Client: The site on this target, an IrrE N-terminal-like domain-containing protein from Bacillota, is mostly helical, with leucines and tyrosines lying among charged and polar side chains. How does a nanobody cover the greasy parts while satisfying the polar ones?

The target is: MKAKDIKKLAEDLRKNYNTRNPFELAEKYGIRVVVSKMLPIDRKAYTIRSDNYPTIIIINGRYEHKSQLVLCAHELGHALLHSDDINNFAVTSKNAFKNVEYEANLFAVSLLFNESDFNMKVLNMSNYLLKQVLDYNIAVEE

The starting nanobody is: DVQLVESGGGLVQPGGSLRLSCAASESRIRFFDMAWYRQGPGEQRELVAVIDPRGSTTYADSVKGRFTISRDNAKNMVYLLMSNLRPEDTAVYYCNRLNGTPWGQGTQVTVSS

Computed backbone of the complex, before any changes:
Amino acid sequence: MKAKDIKKLAEDLRKNYNTRNPFELAEKYGIRVVVSKMLPIDRKAYTIRSDNYPTIIIINGRYEHKSQLVLCAHELGHALLHSDDINNFAVTSKNAFKNVEYEANLFAVSLLFNESDFNMKVLNMSNYLLKQVLDYNIAVEE
Amino acid sequence: DVQLVESGGGLVQPGGSLRLSCAASESRIRFFDMAWYRQGPGEQRELVAVIDPRGSTTYADSVKGRFTISRDNAKNMVYLLMSNLRPEDTAVYYCNRLNGTPWGQGTQVTVSS
């Protein structure tokens, strides 16, 4: 899927379902989201896939709610975009892994933010910049 | 942009069956609620059936039990199987995302003896 198609997808999901909340969107696709305070602080989020069971997104509840939205949006990007690519990725090159993270970050930024919130086009952002936008909104809850 | 092409319409006798097809130009349709609509002569376009990304379906009361919506996300296809057709089912049938634009040309279904 091309970068512009990923951005368009995120924007269209937002308009069609009248929400940018990744928890609500995950439910639409039968993706179970679990928030757990039992995770170590350095494990922010991850996704569990199975052929026979729904995809599960695990979010570290030790992070603030706003941070959980960011983490969930990133994991939702993986869940929607990389279900087939995960098998290929597991055997794969470093460039394929890097592209997967770029796609998830692009999806998350396009879902959570308006393009007018930035002084540049989202499609012109590097993965580093996309990640920095997301990371700025991540904080640990006391 | 996604282009949607409807096909499979035609002339059929009352009580007959047809299967309509909706072909999408690319795979993004798998993420959306997809729907069939119809527009009879001099009428407004009305919602007939909806299928969500998980395969859950809803139907207008006028077609419930006679029509079946389905999808094949691997082929980028949405289908409408119409059974026990009646003259009042005569319309141009359109496929789209639920509340989506723009509209395709549609496919004409005519139920007449």

Consultant: We can compare each candidate with the parent, the best design up to that point. All structures and outcomes here are computed, with no experimental check. Numbering is sequential along each chain, not by an antibody scheme.

Client: The first candidate has isoleucine in place of Phe31, in CDR1, and glutamine in place of Arg54, in CDR2.

Consultant: It is predicted to bind much more weakly. In the parent, Phe31 rests against the target's Leu9, Tyr29 and Leu80, and its backbone hydrogen-bonds to Tyr17 and Tyr29. Arg54 lies against the target's Tyr29 and Gly30. The candidate has no reliable pose, and either change could be responsible.

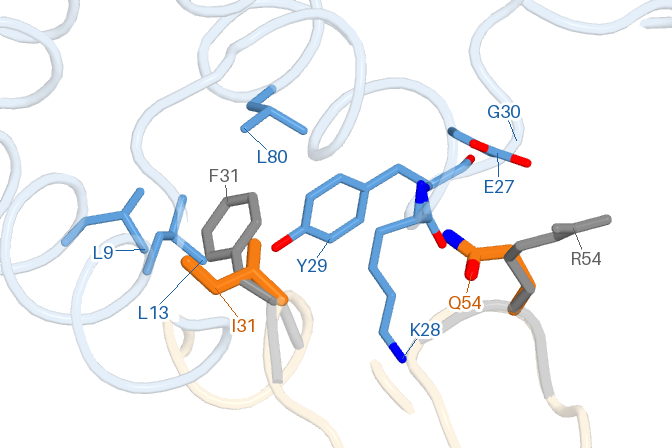
Isoleucine in place of Phe31 and glutamine in place of Arg54, overlaid on the parent's pose near the target's Leu9, Tyr29, Gly30 and Leu80, with old side chains gray, new ones orange and target residues blue. The close-ups each come from a single predicted structure, whose polar contacts are dashed; some don't hold up in repeat predictions, and the text doesn't count them.

Client: What about isoleucine in place of Phe31 with glutamate in place of Asp33?

Consultant: That is expected to reduce affinity sharply, again leaving the pose uncertain. The parent's Asp33 forms a salt bridge with the target's Lys28 and a backbone hydrogen bond to Tyr17. Glutamate keeps the charge, so I suspect the lost ring more, though neither change stands alone.

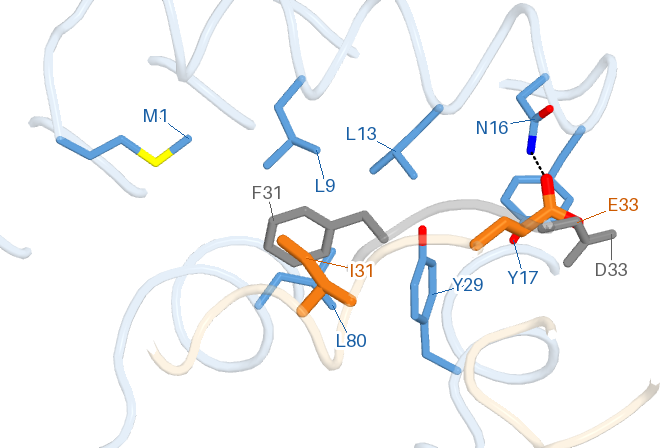
Isoleucine in place of Phe31 and glutamate in place of Asp33, with the target's Leu9, Tyr17, Tyr29 and Leu80.

Client: And valine in place of Phe31 with histidine in place of Phe32?

Consultant: Much weaker binding is predicted, with no dependable placement. The parent's Phe32 covers the target's Leu9, Asp12, Leu13 and Asn16. Valine is smaller and histidine more polar than phenylalanine, so together they probably cover the leucines poorly.

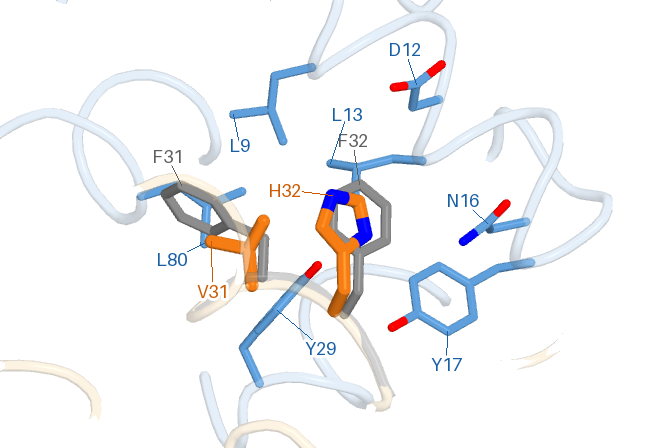
Valine in place of Phe31 and histidine in place of Phe32, overlaid on the parent's pose by the target's Leu9, Leu13 and Tyr29.

Client: How does asparagine in place of Arg28, in CDR1, fare with isoleucine in place of Leu98, in CDR3?

Consultant: Predicted affinity is about the same, so the parent stays. Arg28's contact with the target's Met1 disappears, while isoleucine, like leucine, only grazes the target's Asn16. The binder's Arg97 also comes near the target's like-charged Lys8. The Met1 contact looks dispensable.

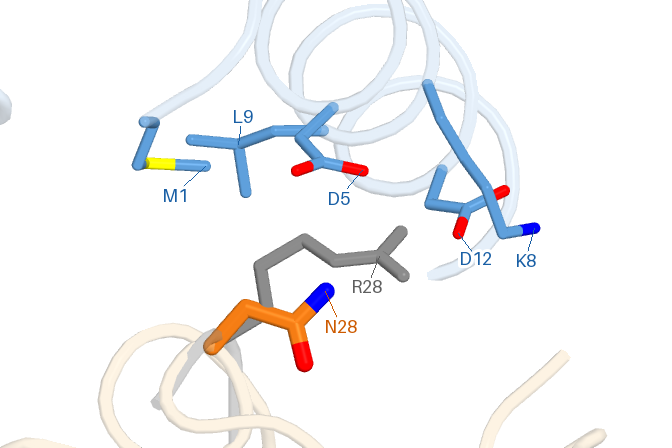
Asparagine in place of Arg28, with the target's Met1, Asp5 and Lys8.

Client: Suppose we put glycine in place of Arg30, in CDR1, and tyrosine in place of Asp33.

Consultant: A large drop in affinity is expected, and no convincing pose emerges. Arg30 only brushes the target's Leu80, but glycine could loosen the loop carrying both phenylalanines. Tyrosine adds bulk and removes the charge that pairs with the target's Lys28. Their effects can't be separated.

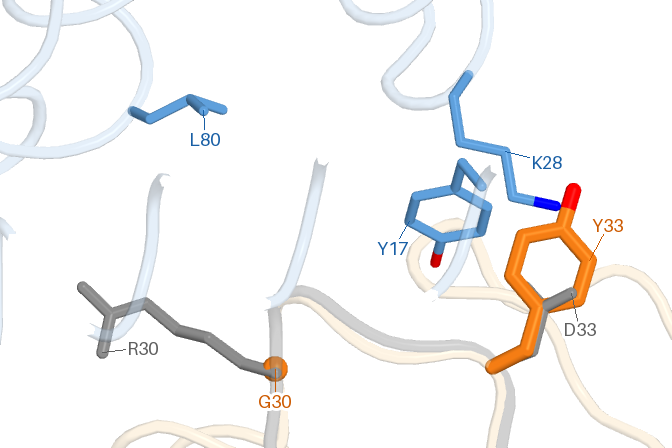
Glycine in place of Arg30 and tyrosine in place of Asp33, overlaid on the parent's pose near the target's Tyr17, Lys28 and Leu80.

Client: What happens with glutamate in place of Asp33 and methionine in place of Gly100, in CDR3?

Consultant: This candidate is predicted to bind more tightly and becomes the parent. Glu33 gives up the salt bridge to the target's Lys28, lies against Tyr17 and moves the backbone hydrogen bond to Asn16. Where glycine made no lasting contact, Met100 settles on the target's Asp12 and Asn16. The binder's Pro53 also meets Tyr17, and Leu98 gains a backbone hydrogen bond to Asn16. Both longer side chains may help.

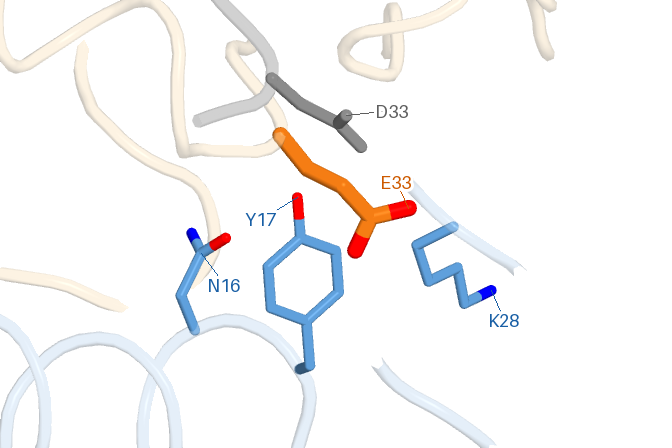
Glutamate in place of Asp33, with the target's Asn16, Tyr17 and Lys28.

Client: What if only position 33 goes back, with aspartate in place of Glu33?

Consultant: That is expected to reduce affinity, so glutamate stays. Aspartate touches and hydrogen-bonds to the target's Tyr17, but the backbone bond to Asn16 goes, as does the contact between the binder's Pro53 and Tyr17. Glutamate's extra carbon seems to give a better fit at the same charge.

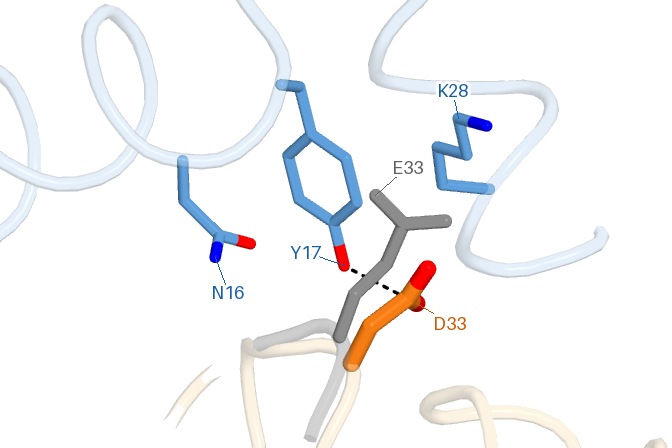
Aspartate in place of Glu33, with the target's Asn16, Tyr17 and Lys28.

Client: How about alanine in place of Pro53, in CDR2?

Consultant: Tighter binding is predicted, and alanine carries forward. Proline touches the target's Tyr17 and Tyr29, whereas alanine keeps only Tyr29. The contacts don't explain the gain; perhaps the loop sits more comfortably without proline's constraint.

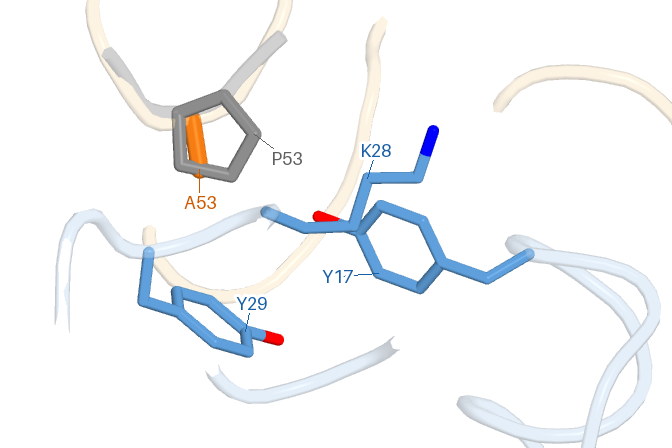
Alanine in place of Pro53, with the target's Tyr17, Lys28 and Tyr29.

Client: Then consider serine in place of Arg28 with lysine in place of Leu98.

Consultant: The pair is expected to enhance affinity, giving a new parent. In the outgoing one, Arg28 touches the target's Met1 and forms a salt bridge with Asp5; serine does neither. Lys98 keeps the backbone hydrogen bond to the target's Asn16, and the binder's Asn99 gains one to that residue's backbone. A better-seated CDR3 may be the reason, but neither change can take the credit alone.

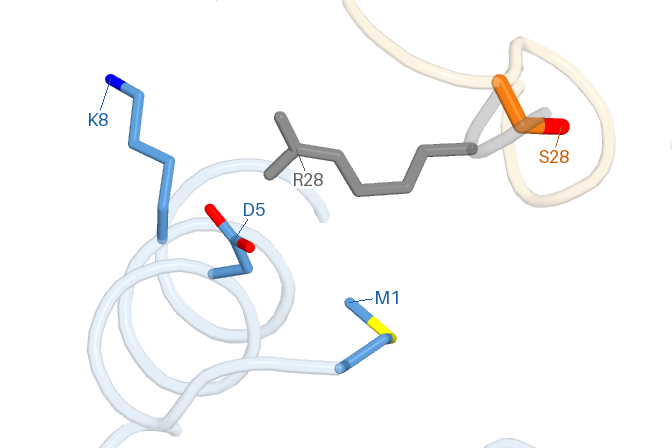
Serine in place of Arg28, with the target's Met1, Asp5 and Lys8.

Client: What of aspartate in place of Glu33 together with aspartate in place of Met100?

Consultant: It is predicted to bind far more weakly, although Asp33 regains the salt bridge with the target's Lys28. The parent's Met100 lies across the target's Asp12, Lys15 and Asn16, while Asp100 merely skims the latter two, and the binder's Asn99 loses its hydrogen bond. Aspartate at 33 is already unfavorable, and a short acid near Asp12 probably compounds that.

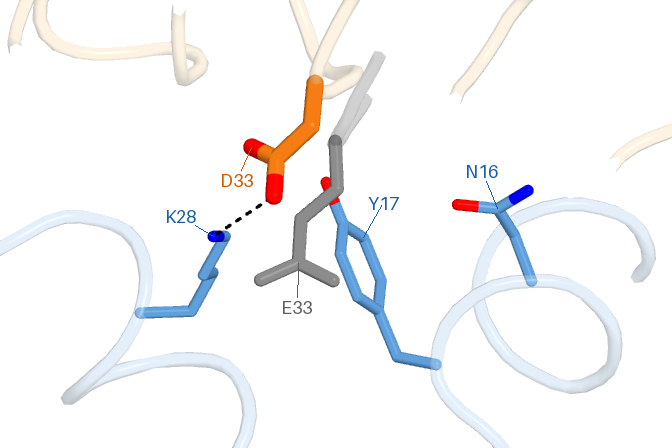
Aspartate in place of Glu33, with the target's Asn16, Tyr17 and Lys28.

Client: And serine in place of Glu33 by itself?

Consultant: Expected affinity falls steeply, and the pose becomes unreliable. Serine could in principle make the same backbone bond to the target's Asn16, so the side chain apparently matters, through its reach along Tyr17, its charge, or both.

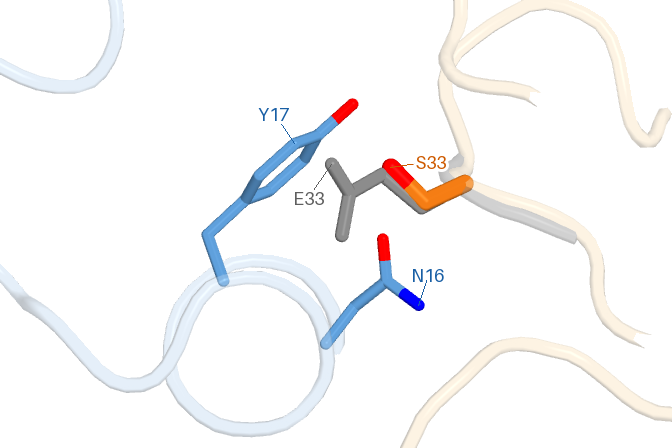
Serine in place of Glu33, overlaid on the parent's pose beside the target's Asn16 and Tyr17.

Client: What does valine in place of Arg30 do alongside asparagine in place of Thr58, in CDR2?

Consultant: The candidate is predicted to bind much more weakly, with no trustworthy pose. In the parent, Arg30 hardly reaches the target's Leu80 and Thr58 has no regular partner, so direct contacts don't account for it.

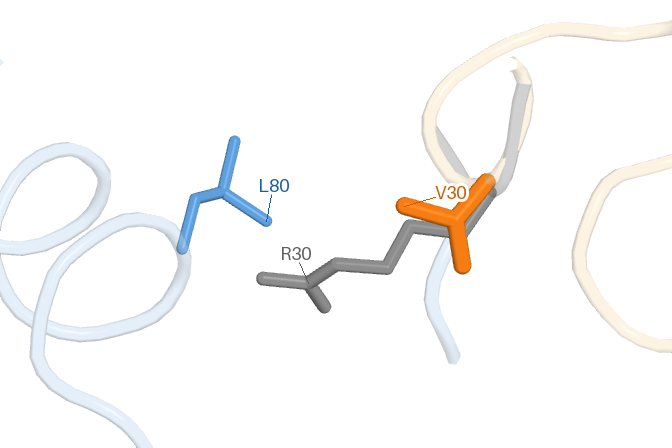
Valine in place of Arg30, overlaid on the parent's pose near the target's Leu80.

Client: What about asparagine in place of Thr58 alone?

Consultant: Predicted affinity is essentially unchanged, and the parent stays. Neither residue engages the target consistently. That points to valine at 30 as the previous candidate's problem. Arginine there may support the shape of CDR1, which would fit the glycine candidate too.

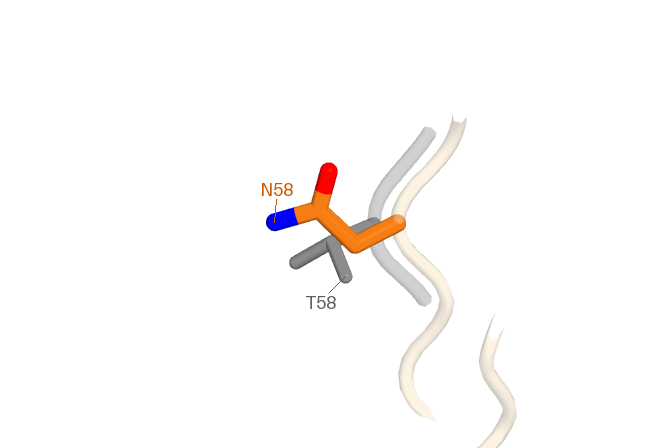
Asparagine in place of Thr58, with no target residue close enough to be drawn.

Client: Suppose we restore leucine in place of Lys98 and glycine in place of Met100.

Consultant: That is expected to reduce affinity greatly. Leu98 keeps the backbone bond to the target's Asn16, but glycine leaves Met100's patch on Asp12, Lys15 and Asn16 uncovered, and the binder's Asn99 loses its hydrogen bond. Since earlier parents tolerate leucine, losing methionine is the likelier main cause.

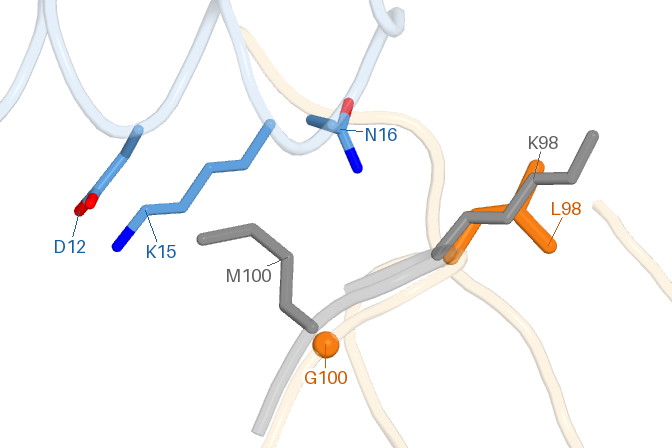
Leucine in place of Lys98 and glycine in place of Met100, with the target's Asp12, Lys15 and Asn16.

Client: And isoleucine in place of Arg97, in CDR3?

Consultant: Far weaker binding is predicted. Arginine forms a salt bridge with the target's Asp12. Isoleucine instead leans on the target's Asn16, which the binder's Met100 stops touching. The change probably costs both a charge pair and methionine's fit.

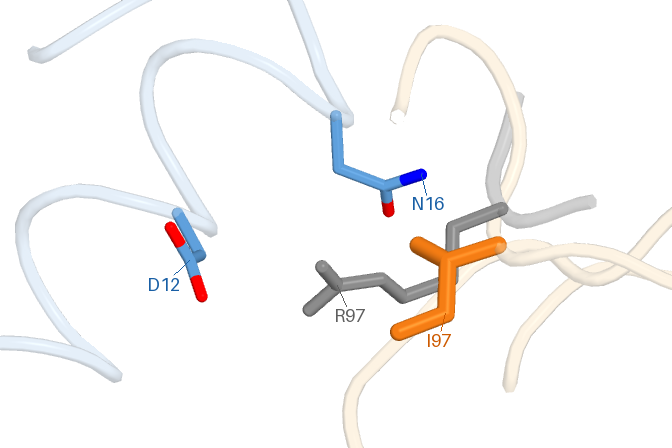
Isoleucine in place of Arg97, with the target's Asp12 and Asn16.

Client: Which design comes out best overall?

Consultant: The parent carrying Ser28, Glu33, Ala53, Lys98 and Met100. It is predicted to bind much more tightly than the starting nanobody, with a confidently modelled interface.

Its sequence is: DVQLVESGGGLVQPGGSLRLSCAASESSIRFFEMAWYRQGPGEQRELVAVIDARGSTTYADSVKGRFTISRDNAKNMVYLLMSNLRPEDTAVYYCNRKNMTPWGQGTQVTVSS

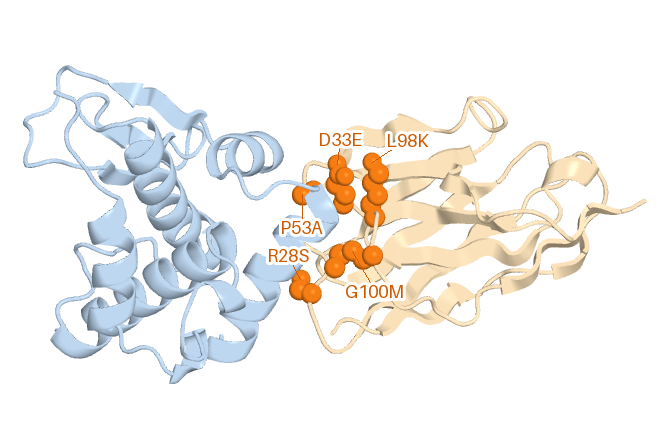
The whole final complex, with the target pale blue, the binder pale orange and side chains that differ from the start as orange spheres.

Client: So what does this target want from a binder?

Consultant: The predictions favor phenylalanines at binder positions 31 and 32 over the target's Leu9, Leu13, Tyr29 and Leu80, though neither is changed alone. They favor glutamate at 33 against Tyr17 and alanine at 53 against Tyr29, with Arg54 alongside. In CDR3 they favor arginine at 97 to pair with the target's Asp12, a long, flexible, nonpolar side chain at 100, and hydrogen bonds from 98 and 99 to Asn16. The binder's Asp1 also pairs with the target's Lys8, but its value is untested.

They argue against shortening Glu33, trading Arg97 for a hydrophobic residue, and probably against glycine or aspartate at 100 or replacing Arg30. Positions 28 and 58 look more forgiving. A salt bridge is no guarantee here: the one to Asp12 appears important, while the best design does without those to Asp5 and Lys28.